The target is a ClpS core domain protein from the marine alga Emiliania huxleyi.

Target sequence: KFKLLLFNDTMNKREYVARILQQSVPGLTAADAYLIMQKAHKSGMAVVGVFELAEAYCDLLKAGGLIASVTEDE

The starting binder is an antibody Fv: VH: QVQLQESGPGLVKPSQTLSLTCTVSAYSDSGIYLLNWIRQHPGKGLEWIGYILQSGRTNYNPSLKSRVTISRDTSKNQFSLKLSSVTAADTAVYYCARLEAGGIFGSWGQGTTLTVSS VL: DIQMTQSPSSLSASVGDRVTITCRASQNISAFLAWYQQKPGKVPKPLIYSASKLESGVPSRFSGSGSGTDFTLTISSLQPEDVATYFCHQTGVIPSTFGAGTKLELK

Predicted starting complex, target first:
């Protein structure tokens, strides 16, 4: 399993970022996506979650123009 | 806008290896993520074959995993499917498709028909 | 593997009818279900993602509902151009799997 990370984004509107998060990552509510976006904005980075398919979700986020990466979960 | 186009031989003999290529024409880099192969058997439903990630990692349908290789040639904006030891059961229309946000295949190639016949 | 059971396998309806097509997953897939429309000789066209959300450009007479294992595609008032085969598709679990399809025809 991998940890999915979202980084601060100066190119996209906050509403857009939250929408793409919700549409790309299973199980995220609109509220979850908004909080994750706010954390990334405020702190530079936010953990979206730990998923078996985190790399696929990361690819979806990048396809939407977001800045994302994965790291192994310990 | 992402455009996908399959190419392949049309006809192969049993026991041969099918080799298909999907050429990706993208207006932006977003067109190269989450590329999938899907097939549709005559008069039947759709079957997911597998995908390749930007990293080059793949996931395959377990029913086909022993015979399938998906690879990518980033220098040509292409990715390919190889399916070994084909039989008549592999006769289908083969599509490449991009998985999009929301878990949906939003962009599809036009499909290429493969017939396995002696 | 998750089995996707679609019903009915075919149906005939008149223009203006409300049409309902169902899809049942053999395991909980939350809302990771999509619907596609395919006309003869054409590639599948995406309609619904995340069980209930319409793709851009899809007429509002199409709607999706459901979560967990039971999902429904509804056409509120059938139009002649809606004659097609409809597929459900889950992406929550590998391998991604499709329903067998529902062929919709006009009476």

The site includes a helix end and its adjoining loop, Q22 to G27, and a stretch from V50 to A63 that passes from strand through loop into helix. Numbering runs sequentially along each chain, rather than following an antibody scheme. All structures and outcomes here are model predictions, untested by experiment.

## VH 54 and 99

VH Q54 hydrogen-bonds to target D59 through backbone, and VH L99 grazes L60. Would Q to Y at position 54, with L to P at 99, make a stronger or weaker candidate?

Weaker, the model predicts, and it cannot place the binder reliably. Proline may distort CDR-H3, but either edit could be responsible.

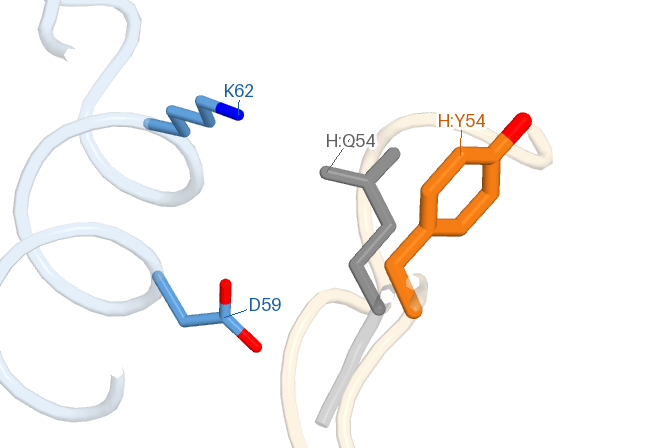
VH Q to Y at 54 near target D59 and K62, with the old side chain gray, the new orange and the target blue. Here and below, any dashes link polar atoms that lie close in one sampled model; some don't hold up in repeat predictions, and the text doesn't count them.

## VH 102

VH G102, in CDR-H3, makes a backbone-to-backbone hydrogen bond with target Q23. Does G to E at position 102 sacrifice binding?

Yes, predicted strength falls, and no dependable pose emerges. Such a close approach may leave no room for a side chain.

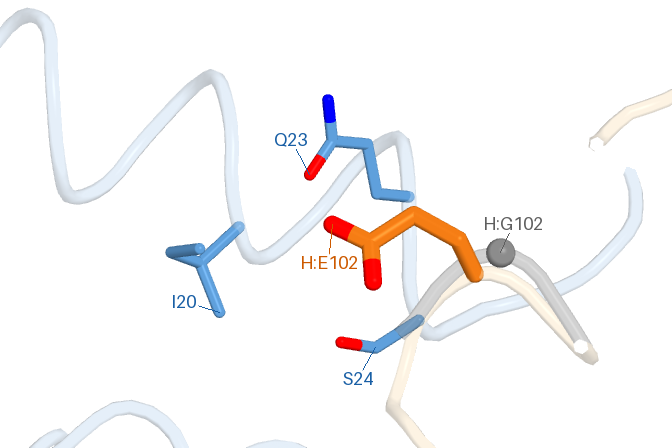
VH G to E at 102 near target I20, Q23 and S24.

## VH 99 and VL 32

VH L99 brushes target L60, while VL F32 rests on P26. With L to E at position 99 and F to V at 32, is binding tighter, looser or the same?

Looser, by prediction, with the pose uncertain. Charge beside a leucine could hurt, as could losing the ring against proline.

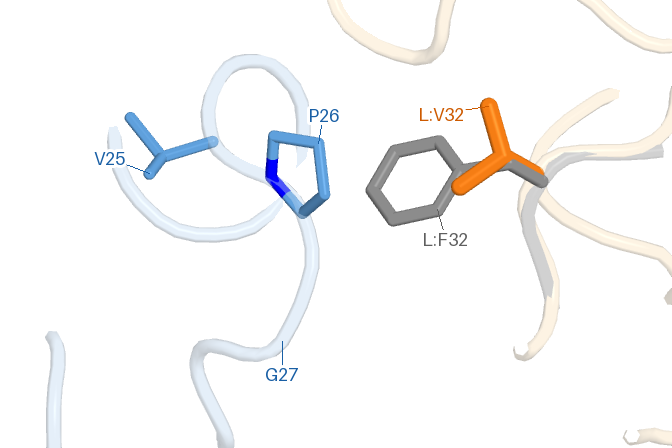
VL F to V at 32 near target V25, P26 and G27.

## VH 57 and VL 49

VH R57 forms a salt bridge with target E55, and VL framework residue Y49 lies against Q23. Any penalty from R to S at position 57 plus Y to L at 49?

Yes, a predicted penalty, and no convincing pose. Serine cannot form a salt bridge, though the lost tyrosine may matter too.

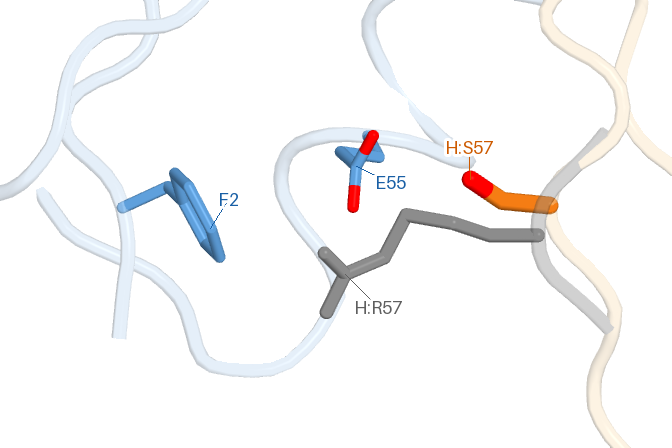
VH R to S at 57 near target F2 and E55.

## VH 53 and VL 92

VH L53 sits against target E55, A56 and D59, and VL G92 skims target L53. What's the likely effect of L to V at position 53 with G to Y at 92?

Likely a loss in predicted binding, with placement unresolved. Valine may be too short for the helix, or tyrosine too bulky.

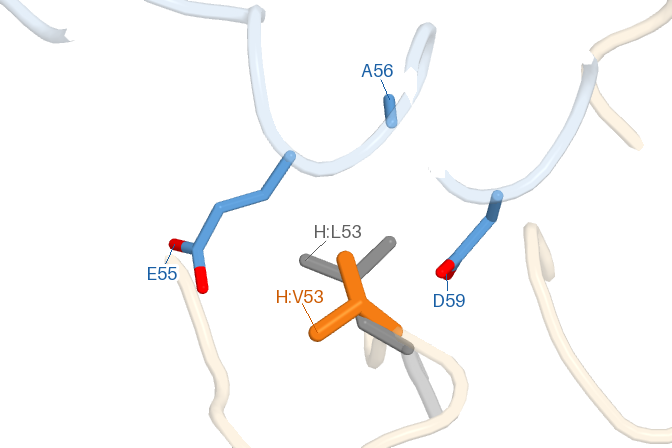
VH L to V at 53 near target E55, A56 and D59.

## VL 92

VL G92, in CDR-L3, hardly reaches target L53. Would G to Y at position 92 alone make a stronger or weaker candidate?

Far stronger, the model predicts, and this becomes the working design. Y92 only grazes target E52 and L53, but VH A101 now contacts S24, VH G102 adds a backbone bond to S24, and VL F32 reaches F51. The benefit seems indirect, perhaps a better seating of the binder. It also implicates valine in the previous loss.

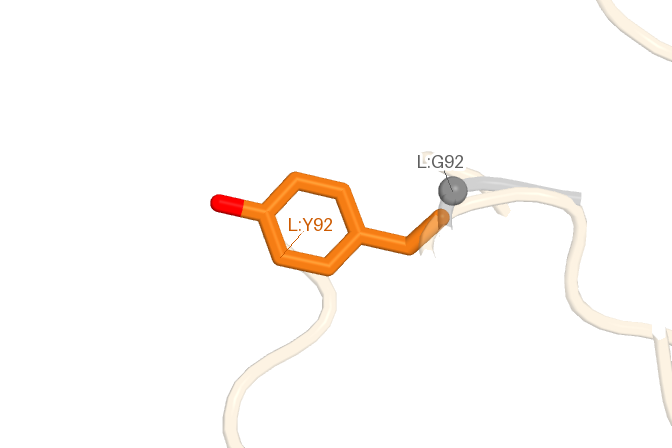
VL G to Y at 92, with no target residue close enough to draw.

## VH 101 and VL 93

VH A101 touches target S24, and VL V93 leans on E52. Do A to P at position 101 and V to S at 93 sacrifice binding?

No, predicted strength improves, and both edits join the working design. P101 contacts target S24 and L60, while S93 hydrogen-bonds to E52. A hydroxyl plausibly suits that acidic neighbor, and proline may stiffen the loop.

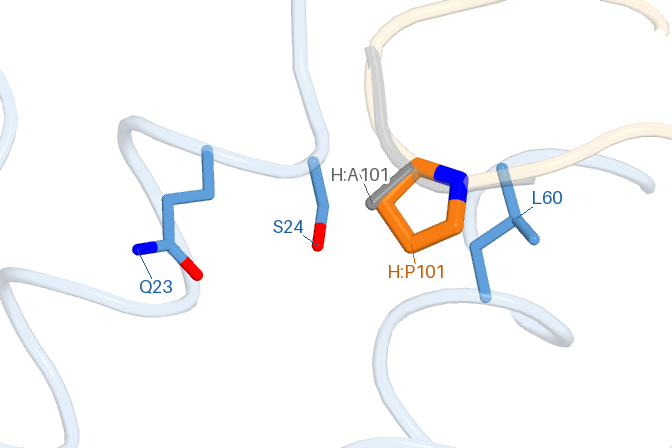
VH A to P at 101 near target Q23, S24 and L60.

## VH 34 and 51

VH L34 contacts target A56, D59 and L60, and VH Y51 covers target L53 and A56. What's the verdict on L to V at position 34 with Y to N at 51: tighter, looser or the same?

Tighter, as modelled, so both carry forward. V34 keeps A56 and D59, N51 only brushes the old partners, and VL Y92 gains a backbone bond with target L53. Together, the smaller side chains may let the target settle closer to CDR-L3.

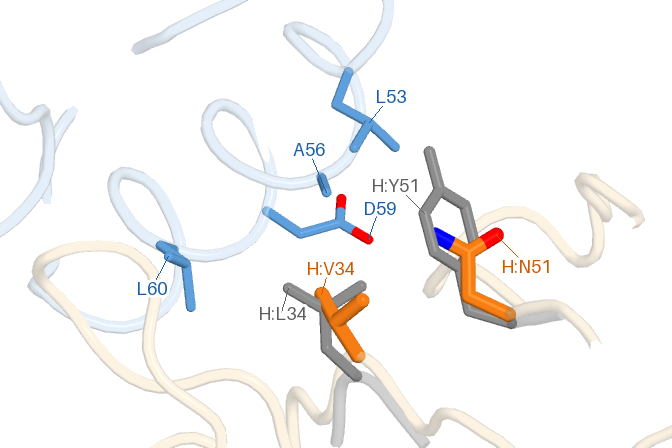
VH L to V at 34 and Y to N at 51 near target L53, A56, D59 and L60.

## VH 57 and VL 31

VH R57 pairs with target E55, and VL A31 touches P26. Any penalty from R to K at position 57 and A to S at 31?

None predicted, and no bonus either, so the working design stands. K57 keeps the salt bridge, while S31 skims target P26 and G27. Either positive side chain appears adequate.

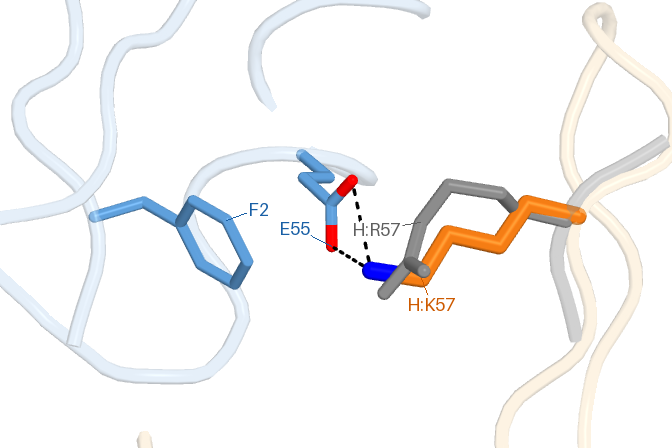
VH R to K at 57 near target F2 and E55.

## VH 53 and 102

VH L53 rests on target E55 and A56, and VH G102 bonds to the backbone of Q23 and S24. What's the likely effect of L to M at position 53 with G to D at 102?

Likely a large loss in predicted binding, with no trustworthy pose. Aspartate may crowd the backbone contact, as suspected for glutamate, though methionine could contribute.

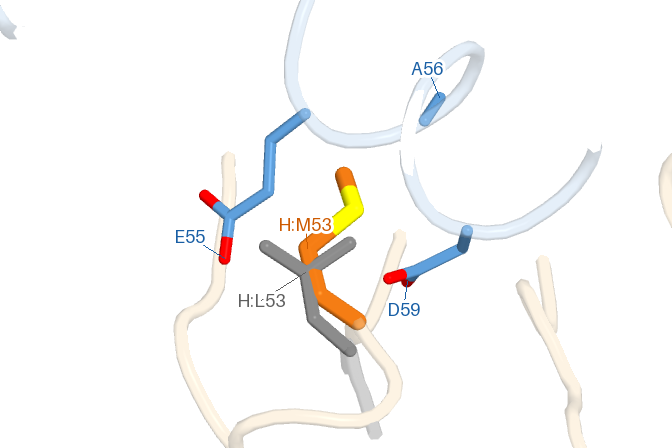
VH L to M at 53 near target E55, A56 and D59.

## VH 53 and VL 93

VH L53 contacts target E55 and A56, while VL S93 now only grazes target E52 and L53. Would L to Y at position 53 with S to T at 93 make a stronger or weaker candidate?

Weaker, the model suggests. Both replacements keep those contacts, and VH S55 gains a hydrogen bond to E55, but VL Y92 loses its backbone bond to target L53. Added bulk may shift the fit.

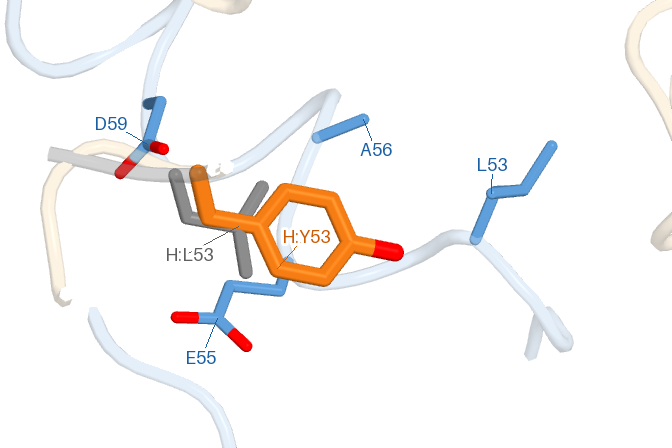
VH L to Y at 53 near target L53, E55, A56 and D59.

## VL 32

VL F32 spans target P26, F51 and Y57. Does F to I at position 32 sacrifice binding?

Yes, predicted strength drops sharply. I32 retains only P26, VL A31 and S50 lose their packing on it, and VL T91 loses its hydrogen bond to Y57. New contacts with target Q23, G27 and L28 fail to compensate. The ring probably bridges the site's two parts as a branched side chain cannot.

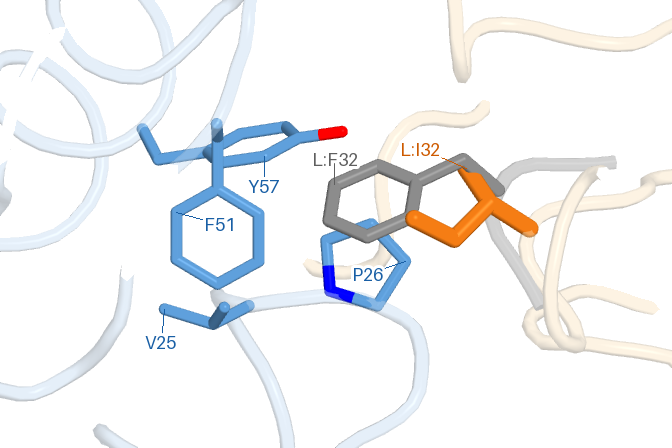
VL F to I at 32 near target V25, P26, F51 and Y57.

## VH 101

VH P101 sits against target S24. With P to A at position 101, is binding tighter, looser or the same?

About the same in the model, and the working design keeps proline. Alanine makes the same contact, hinting that the earlier paired gain owed more to VL S93.

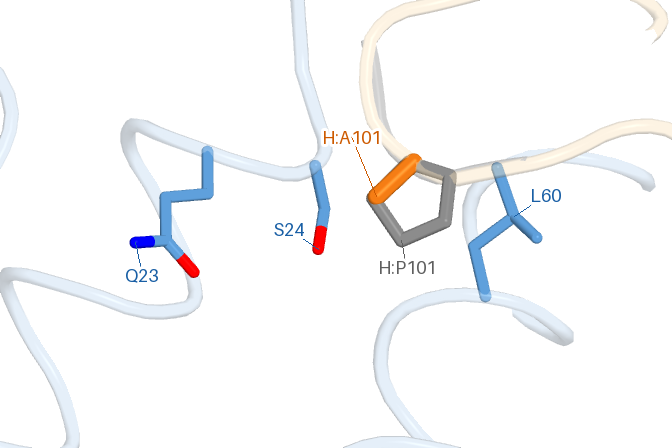
VH P to A at 101 near target Q23, S24 and L60.

## VH 30 and 57

VH S30 touches target A63, and VH R57 pairs with E55. Any penalty from S to I at position 30 and R to Y at 57?

Yes, a heavy predicted penalty, with no settled pose. Removing the positive charge is again a suspect, though isoleucine might also crowd A63.

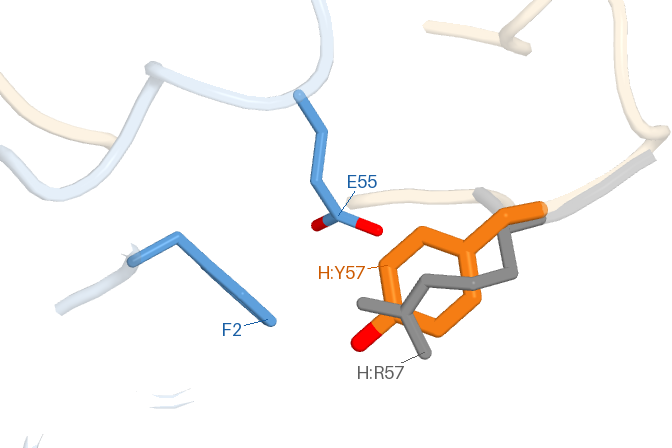
VH R to Y at 57 near target F2 and E55.

## VH 102

VH G102 holds the backbone of target Q23 and S24. What's the likely effect of G to F at position 102?

Likely a steep fall in predicted binding, and the pose is unreliable. An uncharged replacement also fares badly, pointing to space or glycine's backbone flexibility rather than charge alone.

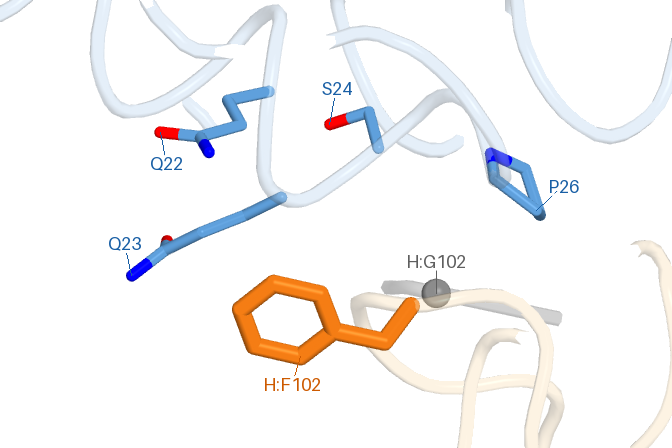
VH G to F at 102 near target Q22, Q23, S24 and P26.

## VH 103 and VL 49

VH G103 skims target S24, P26 and Y57, while VL Y49 now has no consistent contact. Would G to Y at position 103 with Y to K at 49 make a stronger or weaker candidate?

Much weaker, by prediction. Y103 packs against target L53, A56 and Y57, and K49 brushes Q23. However, VH V34 loses A56, VL A31 loses P26, and VL T91 loses its bond to Y57. The new ring may wedge the partners apart, though lysine's share is unknown.

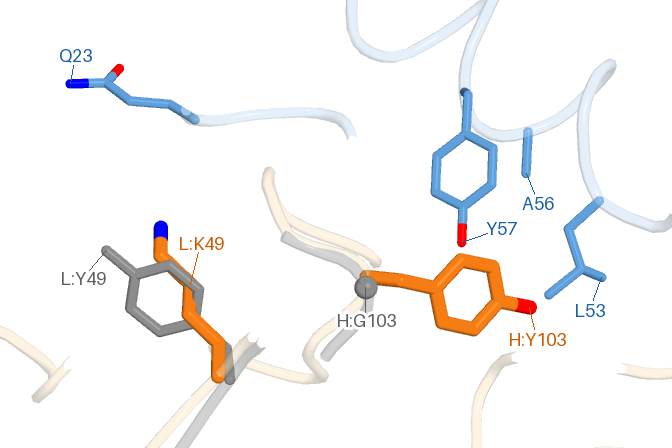
VH G to Y at 103 and VL Y to K at 49 near target Q23, L53, A56 and Y57.

## What this target wants

The best design carries VH V34, N51 and P101 with VL Y92 and S93. It is predicted to bind far better than the start, in a confidently modelled pose.

Final sequence: VH: QVQLQESGPGLVKPSQTLSLTCTVSAYSDSGIYVLNWIRQHPGKGLEWIGNILQSGRTNYNPSLKSRVTISRDTSKNQFSLKLSSVTAADTAVYYCARLEPGGIFGSWGQGTTLTVSS VL: DIQMTQSPSSLSASVGDRVTITCRASQNISAFLAWYQQKPGKVPKPLIYSASKLESGVPSRFSGSGSGTDFTLTISSLQPEDVATYFCHQTYSIPSTFGAGTKLELK

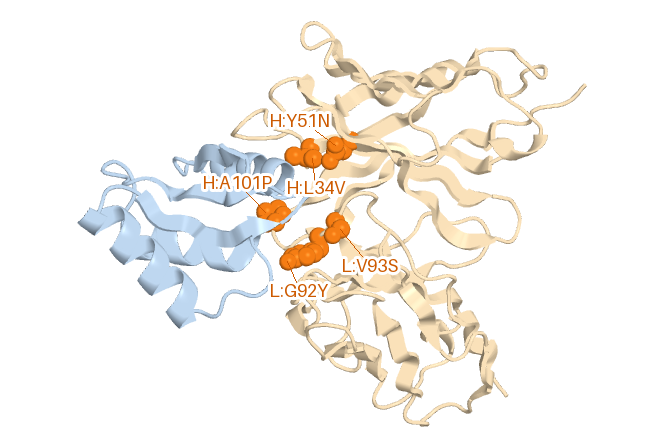
The final complex, target pale blue and binder pale orange, with changed side chains as orange spheres.

The predictions favor glycine at VH 102 for backbone bonds to target Q23 and S24, and an aromatic ring at VL 32 across P26, F51 and Y57. They favor tyrosine at VL 92, which ends up against target F51 and backbone-bonded to L53, flanked by VL T91 bonding to Y57 and VL I94 contacting E52 and L53.

Evidence from paired edits supports leucine at VH 53 against the target helix, arginine or lysine at VH 57 opposite E55, smaller residues at VH 34 and 51, and serine at VL 93. VH 101 accepts proline or alanine.

The predictions argue against replacing VH G102 or removing the VL 32 ring and, less firmly, against bulk at VH 103, losing the charge at VH 57, or putting proline or glutamate at VH 99.